User: My target is an Hpt domain protein from Pirellula sp. SH-Sr6A, and my binder is a nanobody.

Target, possibly one domain of the protein: MLMNKKLHSPLAFDPDFTPVLIEFVSNLRLRDAAIREALRSKDLPSLRRIAHQLKGAFGAYGFPALTNLAADVERLIDSGEGLRDIAIASDRLLDAMSLVSAEPETL

Starting nanobody: EVQLVESGGGLVQPGGSLRLSCAASGGTFSPYVVGWFRQAPGKEREFVAAILDDDDISAYADSVKGRFTISADNSKNTAYLQMNSLKPEDTAVYYCAKHNNLPNVDWGQGTLVTVSS

In silico complex, binder last:
């Protein structure tokens, strides 16, 4: 049920920054593709770099749930976990990324 | 607590170029969204460009796409707006802004750009 709801940022209520939030959200599919390619090629250094950058970006754009999911991927790589656990954490991040919206939350 | 100082404004002929700078002090420069905005006399402030400096994610107003380029230099705690092919319609006070702790936004004092013959 919660997986069907979009994820919103408080930045969406600031019209001064809405255009850059829209651009960030629209470019997430490039990050999605990069994560999937890094997993396919078992390129853990690239996956770690992408997760680290997303952790910072989601914090700056106001998506704390995704900050946590990106941090989990980075942490599992840093602790030497196996590819299966890293892929599971990466899939959770990818699923949440698909729910991100630049629209303000409405009640 | 973060102070932003714009510079680089001035008088320029149509078709000319200027580079605006936004220097930050009083805080740690980290991956934050930095933006440029402008306000012409009698008009509302409008968005010009923004960047998350760590990822090359940038956005531009349609009126400036292809003419303006935003960039950042973390080693100097400075963001830049390169303005080419300037038009009289670009005449405005240009402000930089940086959000640091949502929802807080730090604003500069502004720098005047005049595009006129």
């Amino acid at each position: 049920m919660l997986m069907n709801k979009k994820l919103h940022s408080p930045l969406a209520f600031d019209p001064d920054f809405t255009p850059v939030l829209i651009e960030f959200v629209s470019n997430l599919r490039l990050r999605d593709a990069a994560i999937r390619e890094a997993l396919r090629s078992k390129d853990l250094p690239s996956l770690r770099r992408i997760a680290h950058q997303l952790k910072g970006a989601f914090g700056a754009y106001g998506f704390p749930a995704l900050t946590n999911l990106a941090a989990d991927v980075e942490r599992l790589i840093d602790s030497g976990e196996g590819l299966r656990d890293i892929a599971i954490a990466s899939d959770r991040l990818l699923d949440a990324m698909s729910l991100v919206s630049a629209e303000p939350e409405t009640l | 607590e973060v102070q932003l100082v714009e510079s680089g404004g001035g008088l320029v002929q149509p078709g000319g170029s200027l580079r605006l700078s936004c220097a930050a002090s009083g805080g740690t420069f980290s991956p934050y969204v930095v933006g440029w905005f402008r306000q012409a006399p009698g008009k509302e402030r409008e968005f010009v460009a923004a960047i998350l400096d760590d990822d090359d994610i940038s956005a531009y107003a349609d009126s400036v796409k292809g003419r303006f380029t935003i960039s950042a230099d973390n080693s100097k705690n400075t963001a830049y707006l390169q303005m080419n092919s300037l038009k009289p319609e670009d005449t405005a006070v240009y402000y930089c802004a940086k959000h640091n702790n949502l929802p807080n936004v730090d604003w500069g004092q502004g720098t005047l750009v005049t595009v006129s013959s």

What is the site like?

Reply: It is mostly helical, with hydrophobic target residues such as L11, F17, V20, F24 and Y61 alongside charged ones such as D14, D16, E23 and R31. Every structure and outcome here is a prediction, with nothing measured. Numbering runs sequentially along each chain rather than by an antibody scheme. The starting nanobody, our first working design, has no reliable pose.

User: What does D55->Y + I57->F + H99->F + N100->D in the binder do?

Reply: Without a pose, these CDR2 and CDR3 residues have no assignable contacts. The variant is predicted to improve binding and becomes the working design. F57 lies against target E23, F24, N27 and Y61, F99 against target L11, F17 and Y61, and Y55 against target Q53 and G56. D100 finds no lasting partner. The rings probably cover hydrophobic surface, though no single swap can take the credit.

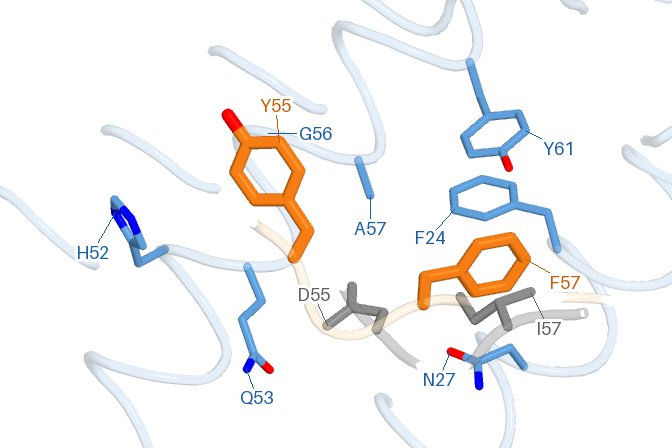
Binder I57->F and D55->Y, old side chains gray and new ones orange, with target residues including F24, Q53 and Y61 in blue. In every panel, a dashed line is a polar contact in that particular model; only those that persist from model to model count as bonds in the text.

User: And A50->M?

Reply: A50 in CDR2 just grazes target V20 and Y61. The swap is expected to hurt, so alanine stays. Methionine presses on both residues, perhaps crowding a space suited to a small side chain.

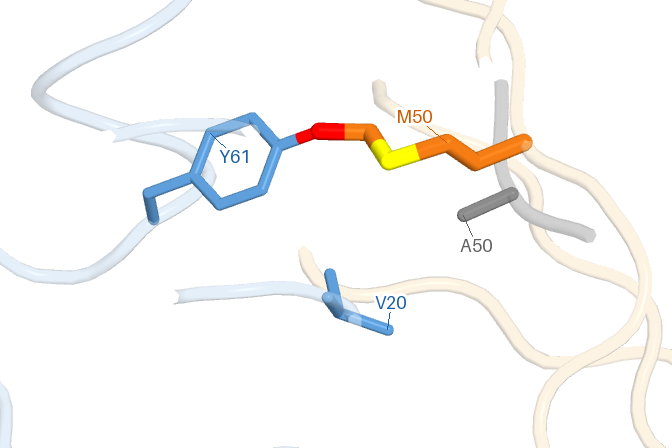
Binder A50->M with target V20 and Y61.

User: What about N101->G?

Reply: N101 in CDR3 has no consistent contact. Glycine is predicted to stabilize the complex and is kept. Its backbone hydrogen-bonds to that of target A60, and CDR2 contacts shift, with F57 reaching target R31. Removing the side chain plausibly lets the loop approach more closely.

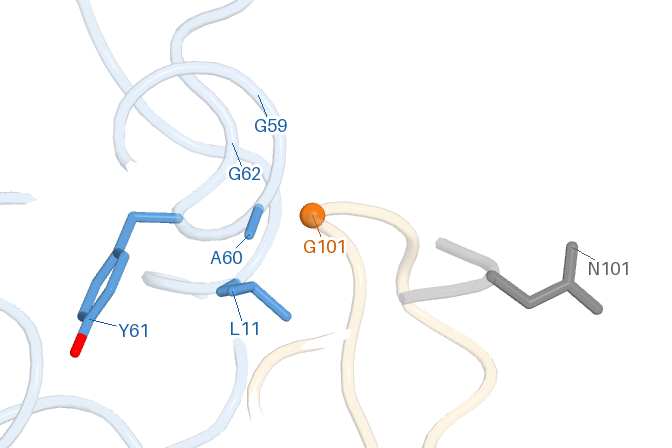
Binder N101->G, with the old binder overlaid on the new pose, beside target G59, A60 and Y61.

User: How does D100->E fare?

Reply: D100 only brushes target G59 and A60. Glutamate is inferior by the score and is dropped. It brushes the same pair, but amid other shifts, framework F37 and R45 lose target V20 and D16. The extra length may disturb how the binder sits.

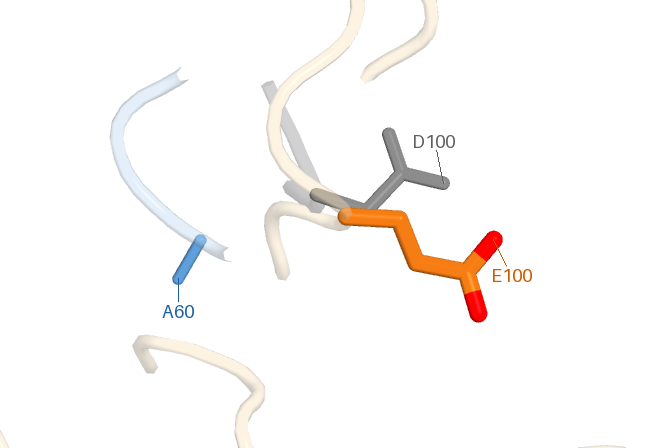
Binder D100->E with target A60.

User: G101->M?

Reply: G101 makes the backbone hydrogen bond to target A60. This swap is predicted to impair binding severely, so glycine remains. Methionine rests on target G62 and the bond disappears, suggesting that a side chain here obstructs the close approach.

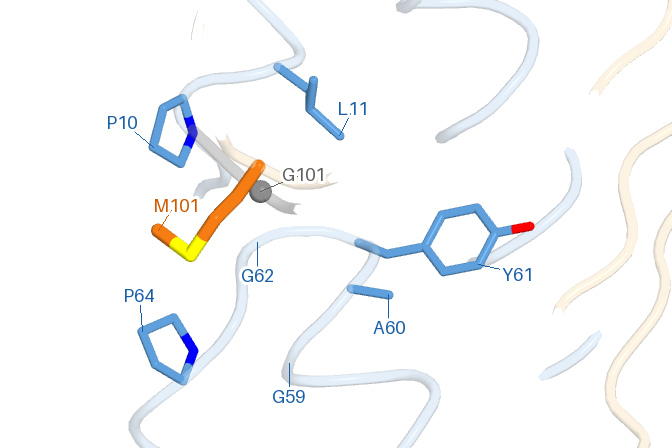
Binder G101->M with target residues including A60, Y61 and G62.

User: What happens with D100->T?

Reply: The aspartate skims target G59 and A60. Threonine is expected to hurt and is set aside. It holds no contact, and binder F37 loses target V20 while binder D56 loses a hydrogen bond to target Q53. A beta-branched residue may suit this loop poorly.

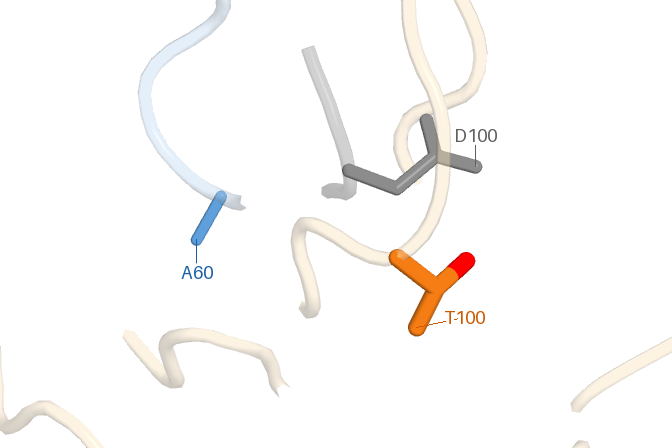
Binder D100->T with target A60.

User: And P31->Y + D54->T + F57->A + F99->G?

Reply: P31 grazes target A60, and D54 has a backbone hydrogen bond with target H52. F57 contacts target F24, N27, R31, A57 and Y61, while F99 covers target L11 and F17. The variant is far inferior by the score and is discarded. The pose changes: Y31 meets target T67, G99 skims target P64, and binder T54 and A57 hold nothing. Losing both rings is a likely cause, though it is not isolated.

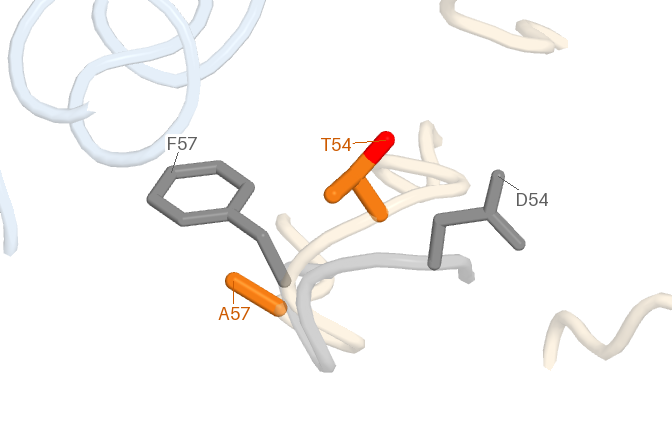
Binder F57->A and D54->T, with the old binder overlaid on the new pose and no target residue near enough to draw.

User: What about D100->N?

Reply: D100 still lightly touches target G59 and A60. Predicted binding is essentially unchanged, and aspartate stays. Asparagine makes the same faint contacts, though binder P103 loses target P10. Since glutamate and threonine both fare worse, shape seems to matter more than charge here.

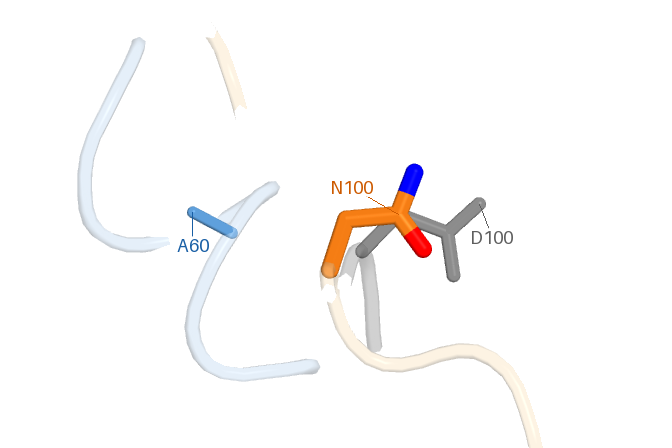
Binder D100->N with target A60.

User: How about P31->G + Y55->G + P103->G + V105->K?

Reply: P31 skims target A60, Y55 lies on target H52, K55 and G56, P103 on target P10, and V105 on target F17. Together the swaps are predicted to stabilize the complex, and all join the working design. K105 keeps target F17 and adds a salt bridge to target D14. G31 still skims target A60, while G55 and G103 lose their partners. Lysine plausibly suits this spot by offering a hydrocarbon stem to the ring and a charge to the acid, but the glycines may contribute too.

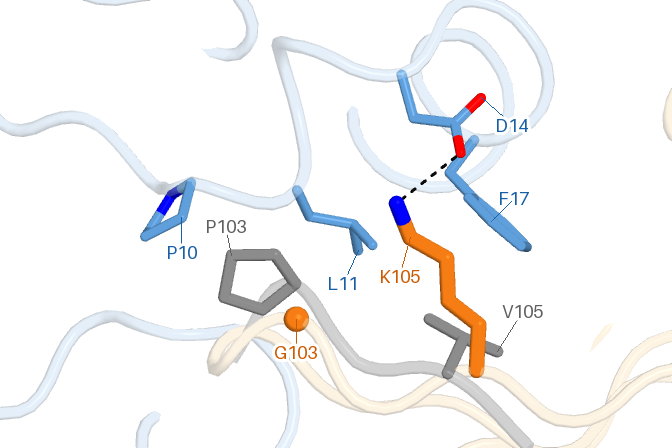
Binder V105->K and P103->G with target P10, L11, D14 and F17.

User: L102->R?

Reply: L102 in CDR3 has no lasting contact. Arginine is expected to help and is carried forward. It hydrogen-bonds to the backbone of target G59. Either that bond or the replacement of an idle hydrophobic side chain could explain the gain.

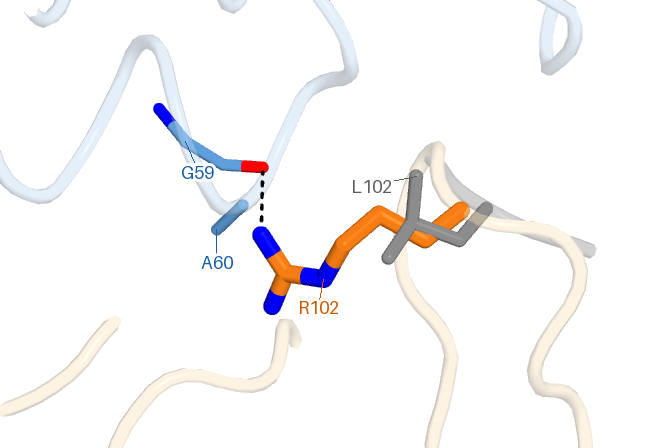
Binder L102->R with target G59 and A60.

User: What does F99->Y do?

Reply: F99 sits against target L11, F17 and V20. The swap is predicted to destabilize the complex, so phenylalanine stays. Tyrosine touches the same residues, but binder R102 loses its hydrogen bond and binder F37 loses target V20. A hydroxyl probably fits poorly in this nonpolar patch.

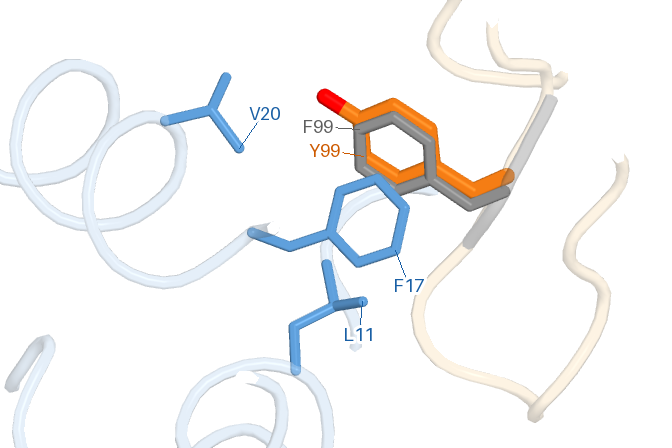
Binder F99->Y with target L11, F17 and V20.

User: And A50->R + L52->Q + F57->M + D100->Y?

Reply: A50 touches target V20, L52 target A57 and A60, and D100 target A60. F57 nestles among target F24, R31, Q53, L54 and A57. The set is predicted to impair binding greatly and is dropped. No dependable pose remains. Putting charged or polar groups against nonpolar surface while removing a ring may be responsible, but the effects cannot be separated.

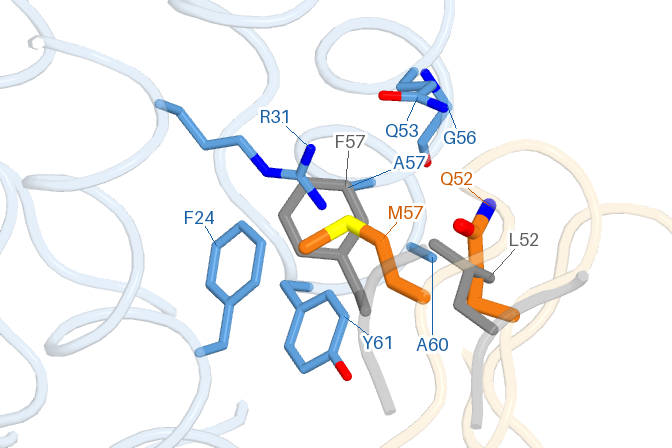
Binder F57->M and L52->Q with target residues including F24, R31, A57 and A60.

User: G31->D?

Reply: G31 in CDR1 only grazes target A60. The variant is about level by the score, and glycine stays. Aspartate grazes the same residue, suggesting a peripheral position.

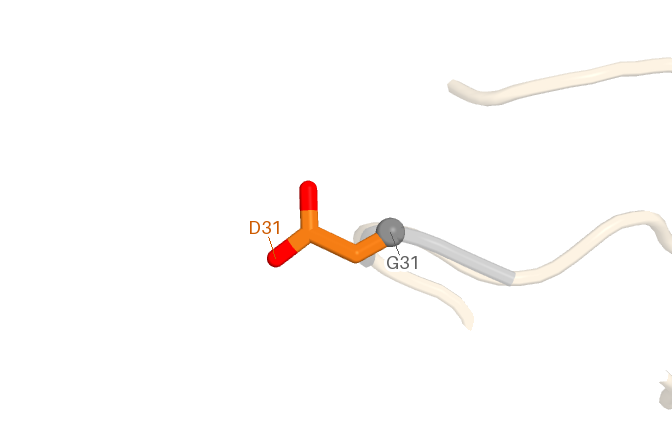
Binder G31->D, with no target residue close enough to show.

User: How does D56->T + R102->S fare?

Reply: D56 hydrogen-bonds to target Q53 and has a backbone hydrogen bond with target R31, while R102 bonds to target G59. The pair is expected to make little difference and is not adopted. Those bonds vanish, although T56 still rests on target Q53. New contacts from binder F57 and S58 to target N27 may compensate.

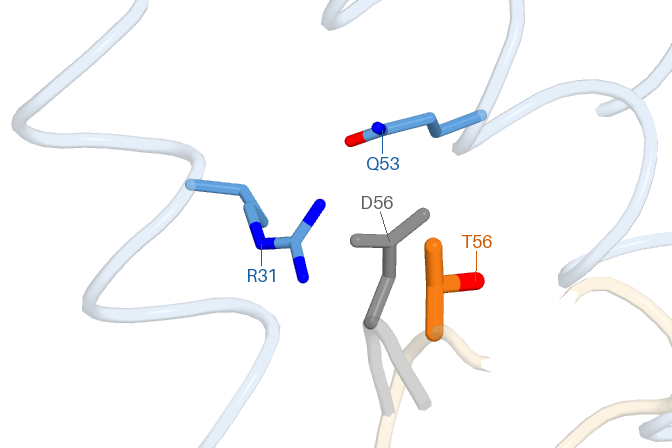
Binder D56->T with target R31 and Q53.

User: What about D56->Q + F57->L + F99->Y + D100->L?

Reply: D56 bonds to target R31 and Q53, and F57 lies among target F24, L54 and their neighbors. F99 covers target L11, F17 and V20, and D100 touches target A60. This variant is predicted to destabilize the complex sharply and is discarded. The binder can no longer be placed reliably. F99->Y is unfavorable alone, and the other swaps probably add to the damage.

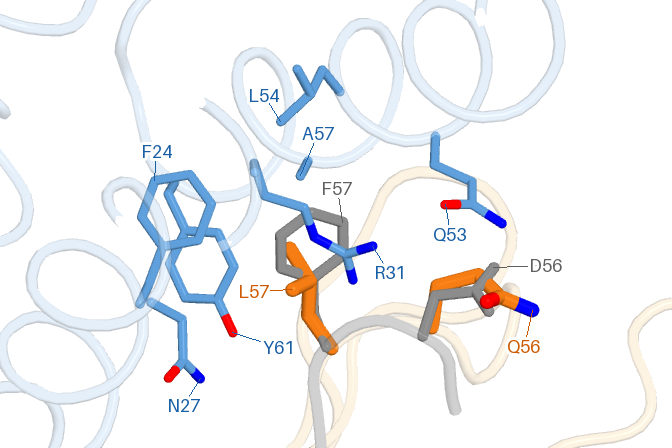
Binder F57->L and D56->Q with target residues including F24, R31, Q53 and Y61.

User: And S58->T + N104->S?

Reply: Neither S58 in CDR2 nor N104 in CDR3 holds a contact. The variant is superior by the score and becomes the working design. T58 remains without a partner, and S104 just brushes target L11. Binder V33 gains target F17 and A60, binder F37 trades target F17 and V20 for D16, and binder F99 loses target V20. These contacts do not clearly explain the gain.

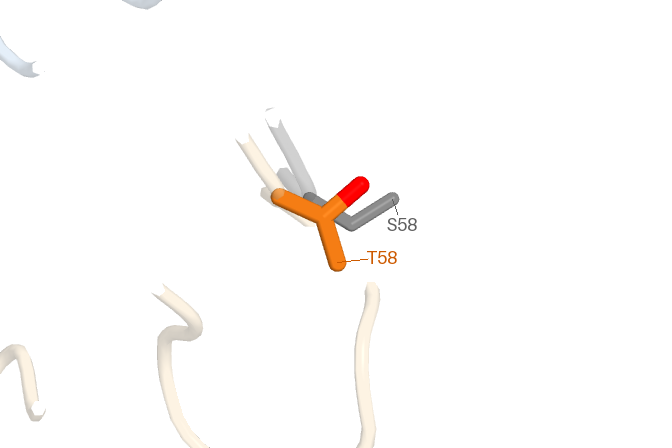
Binder S58->T, with no target residue within drawing range.

User: L52->R?

Reply: L52 in CDR2 lies over target A57, A60 and Y61. Arginine is predicted to impair binding, so leucine stays. The new side chain keeps those contacts and hydrogen-bonds to the backbone of target G56, while binder F99 loses target L11. Placing a charge on this nonpolar surface may cost more than the bond returns.

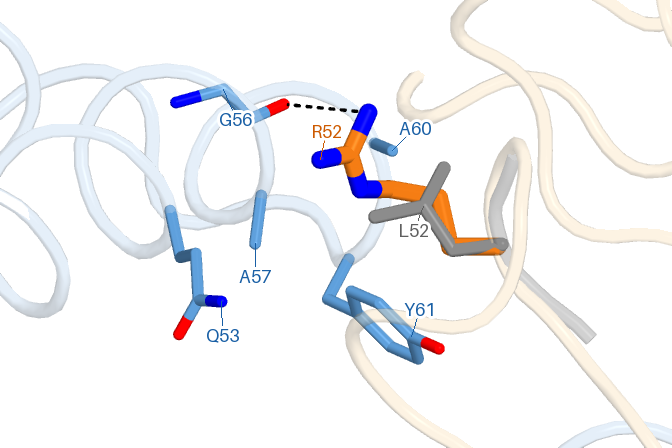
Binder L52->R with target Q53, G56, A57, A60 and Y61.

User: What does V33->P + L52->S + F57->L + G101->V do?

Reply: V33 touches target F17, A60 and Y61, and L52 target A57, A60 and Y61. F57 fills the area around target F24, while G101 skims target G59, A60 and nearby residues. The combination is expected to hurt badly and is dropped. No credible pose survives. Lost hydrophobic packing and a side chain at binder position 101 are both plausible causes.

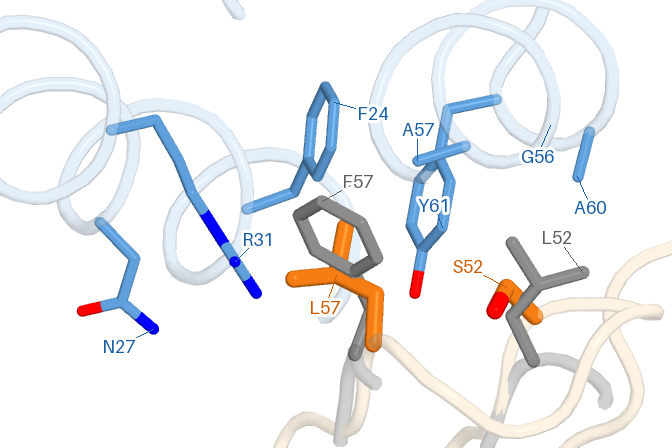
Binder F57->L and L52->S with target residues including F24, A57, A60 and Y61.

User: How about F29->I + D56->T + F99->W + R102->S?

Reply: F29 has no regular partner, D56 bonds to target R31 and Q53, F99 covers target L11 and F17, and R102 now only grazes target P10. By the score the variant is far inferior, and it is not kept. I29 and S102 behave like their predecessors, T56 loses the hydrogen bond to target Q53, and W99 adds target V20. Binder V33, A50 and L52 lose some packing, and target E23 gains a salt bridge to binder K65 but also a like-charged neighbor in binder D62. Since D56->T + R102->S is neutral in an earlier design, tryptophan's bulk or an indirect effect of F29->I seems the likelier cause.

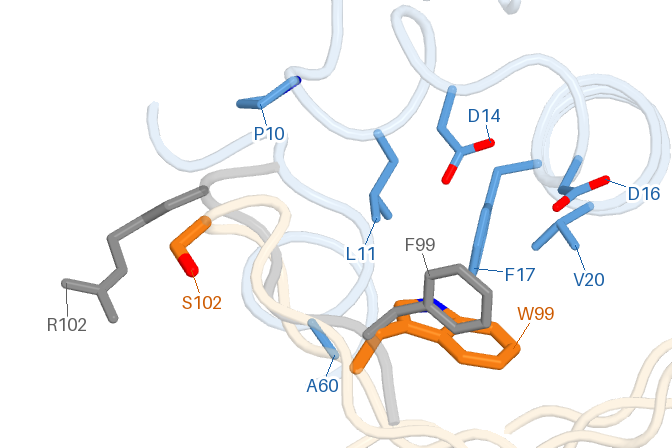
Binder F99->W and R102->S with target residues including P10, L11, F17 and V20.

User: Which design is best overall?

Reply: It is the working design reached with S58->T + N104->S, far superior to the start by the score and with a confidently predicted interface. Relative to the start it carries P31->G + D55->G + I57->F + S58->T + H99->F + N100->D + N101->G + L102->R + P103->G + N104->S + V105->K.

Final nanobody: EVQLVESGGGLVQPGGSLRLSCAASGGTFSGYVVGWFRQAPGKEREFVAAILDDGDFTAYADSVKGRFTISADNSKNTAYLQMNSLKPEDTAVYYCAKFDGRGSKDWGQGTLVTVSS

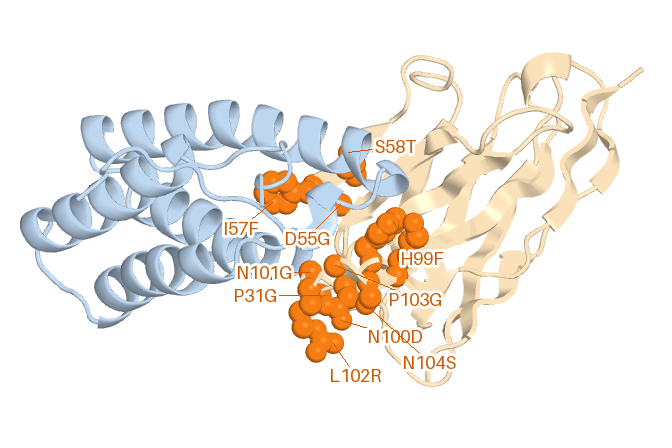
The whole final complex, target pale blue and binder pale orange, with side chains that differ from the start as orange spheres.

User: What does this target want from a binder?

Reply: The predictions favor a hydrophobic center built on binder F57, against target F24, L54, A57 and Y61, and binder F99, against target L11 and F17. Binder V33, F47, A50 and L52 complete the nonpolar surface. At the rim, binder K105 and R45 offer positive charge to the acidic patch of target D14 and D16, and binder D56 hydrogen-bonds to target R31 and Q53. In CDR3, glycine is favored at 101 and aspartate or asparagine at 100, with arginine preferred to leucine at 102.

On the binder, the predictions argue against bulk at 50 or 101, arginine at 52, tyrosine and possibly tryptophan at 99, and glutamate or threonine at 100. They also favor keeping F57: every variant that replaces it fares far worse, although each carries other swaps too.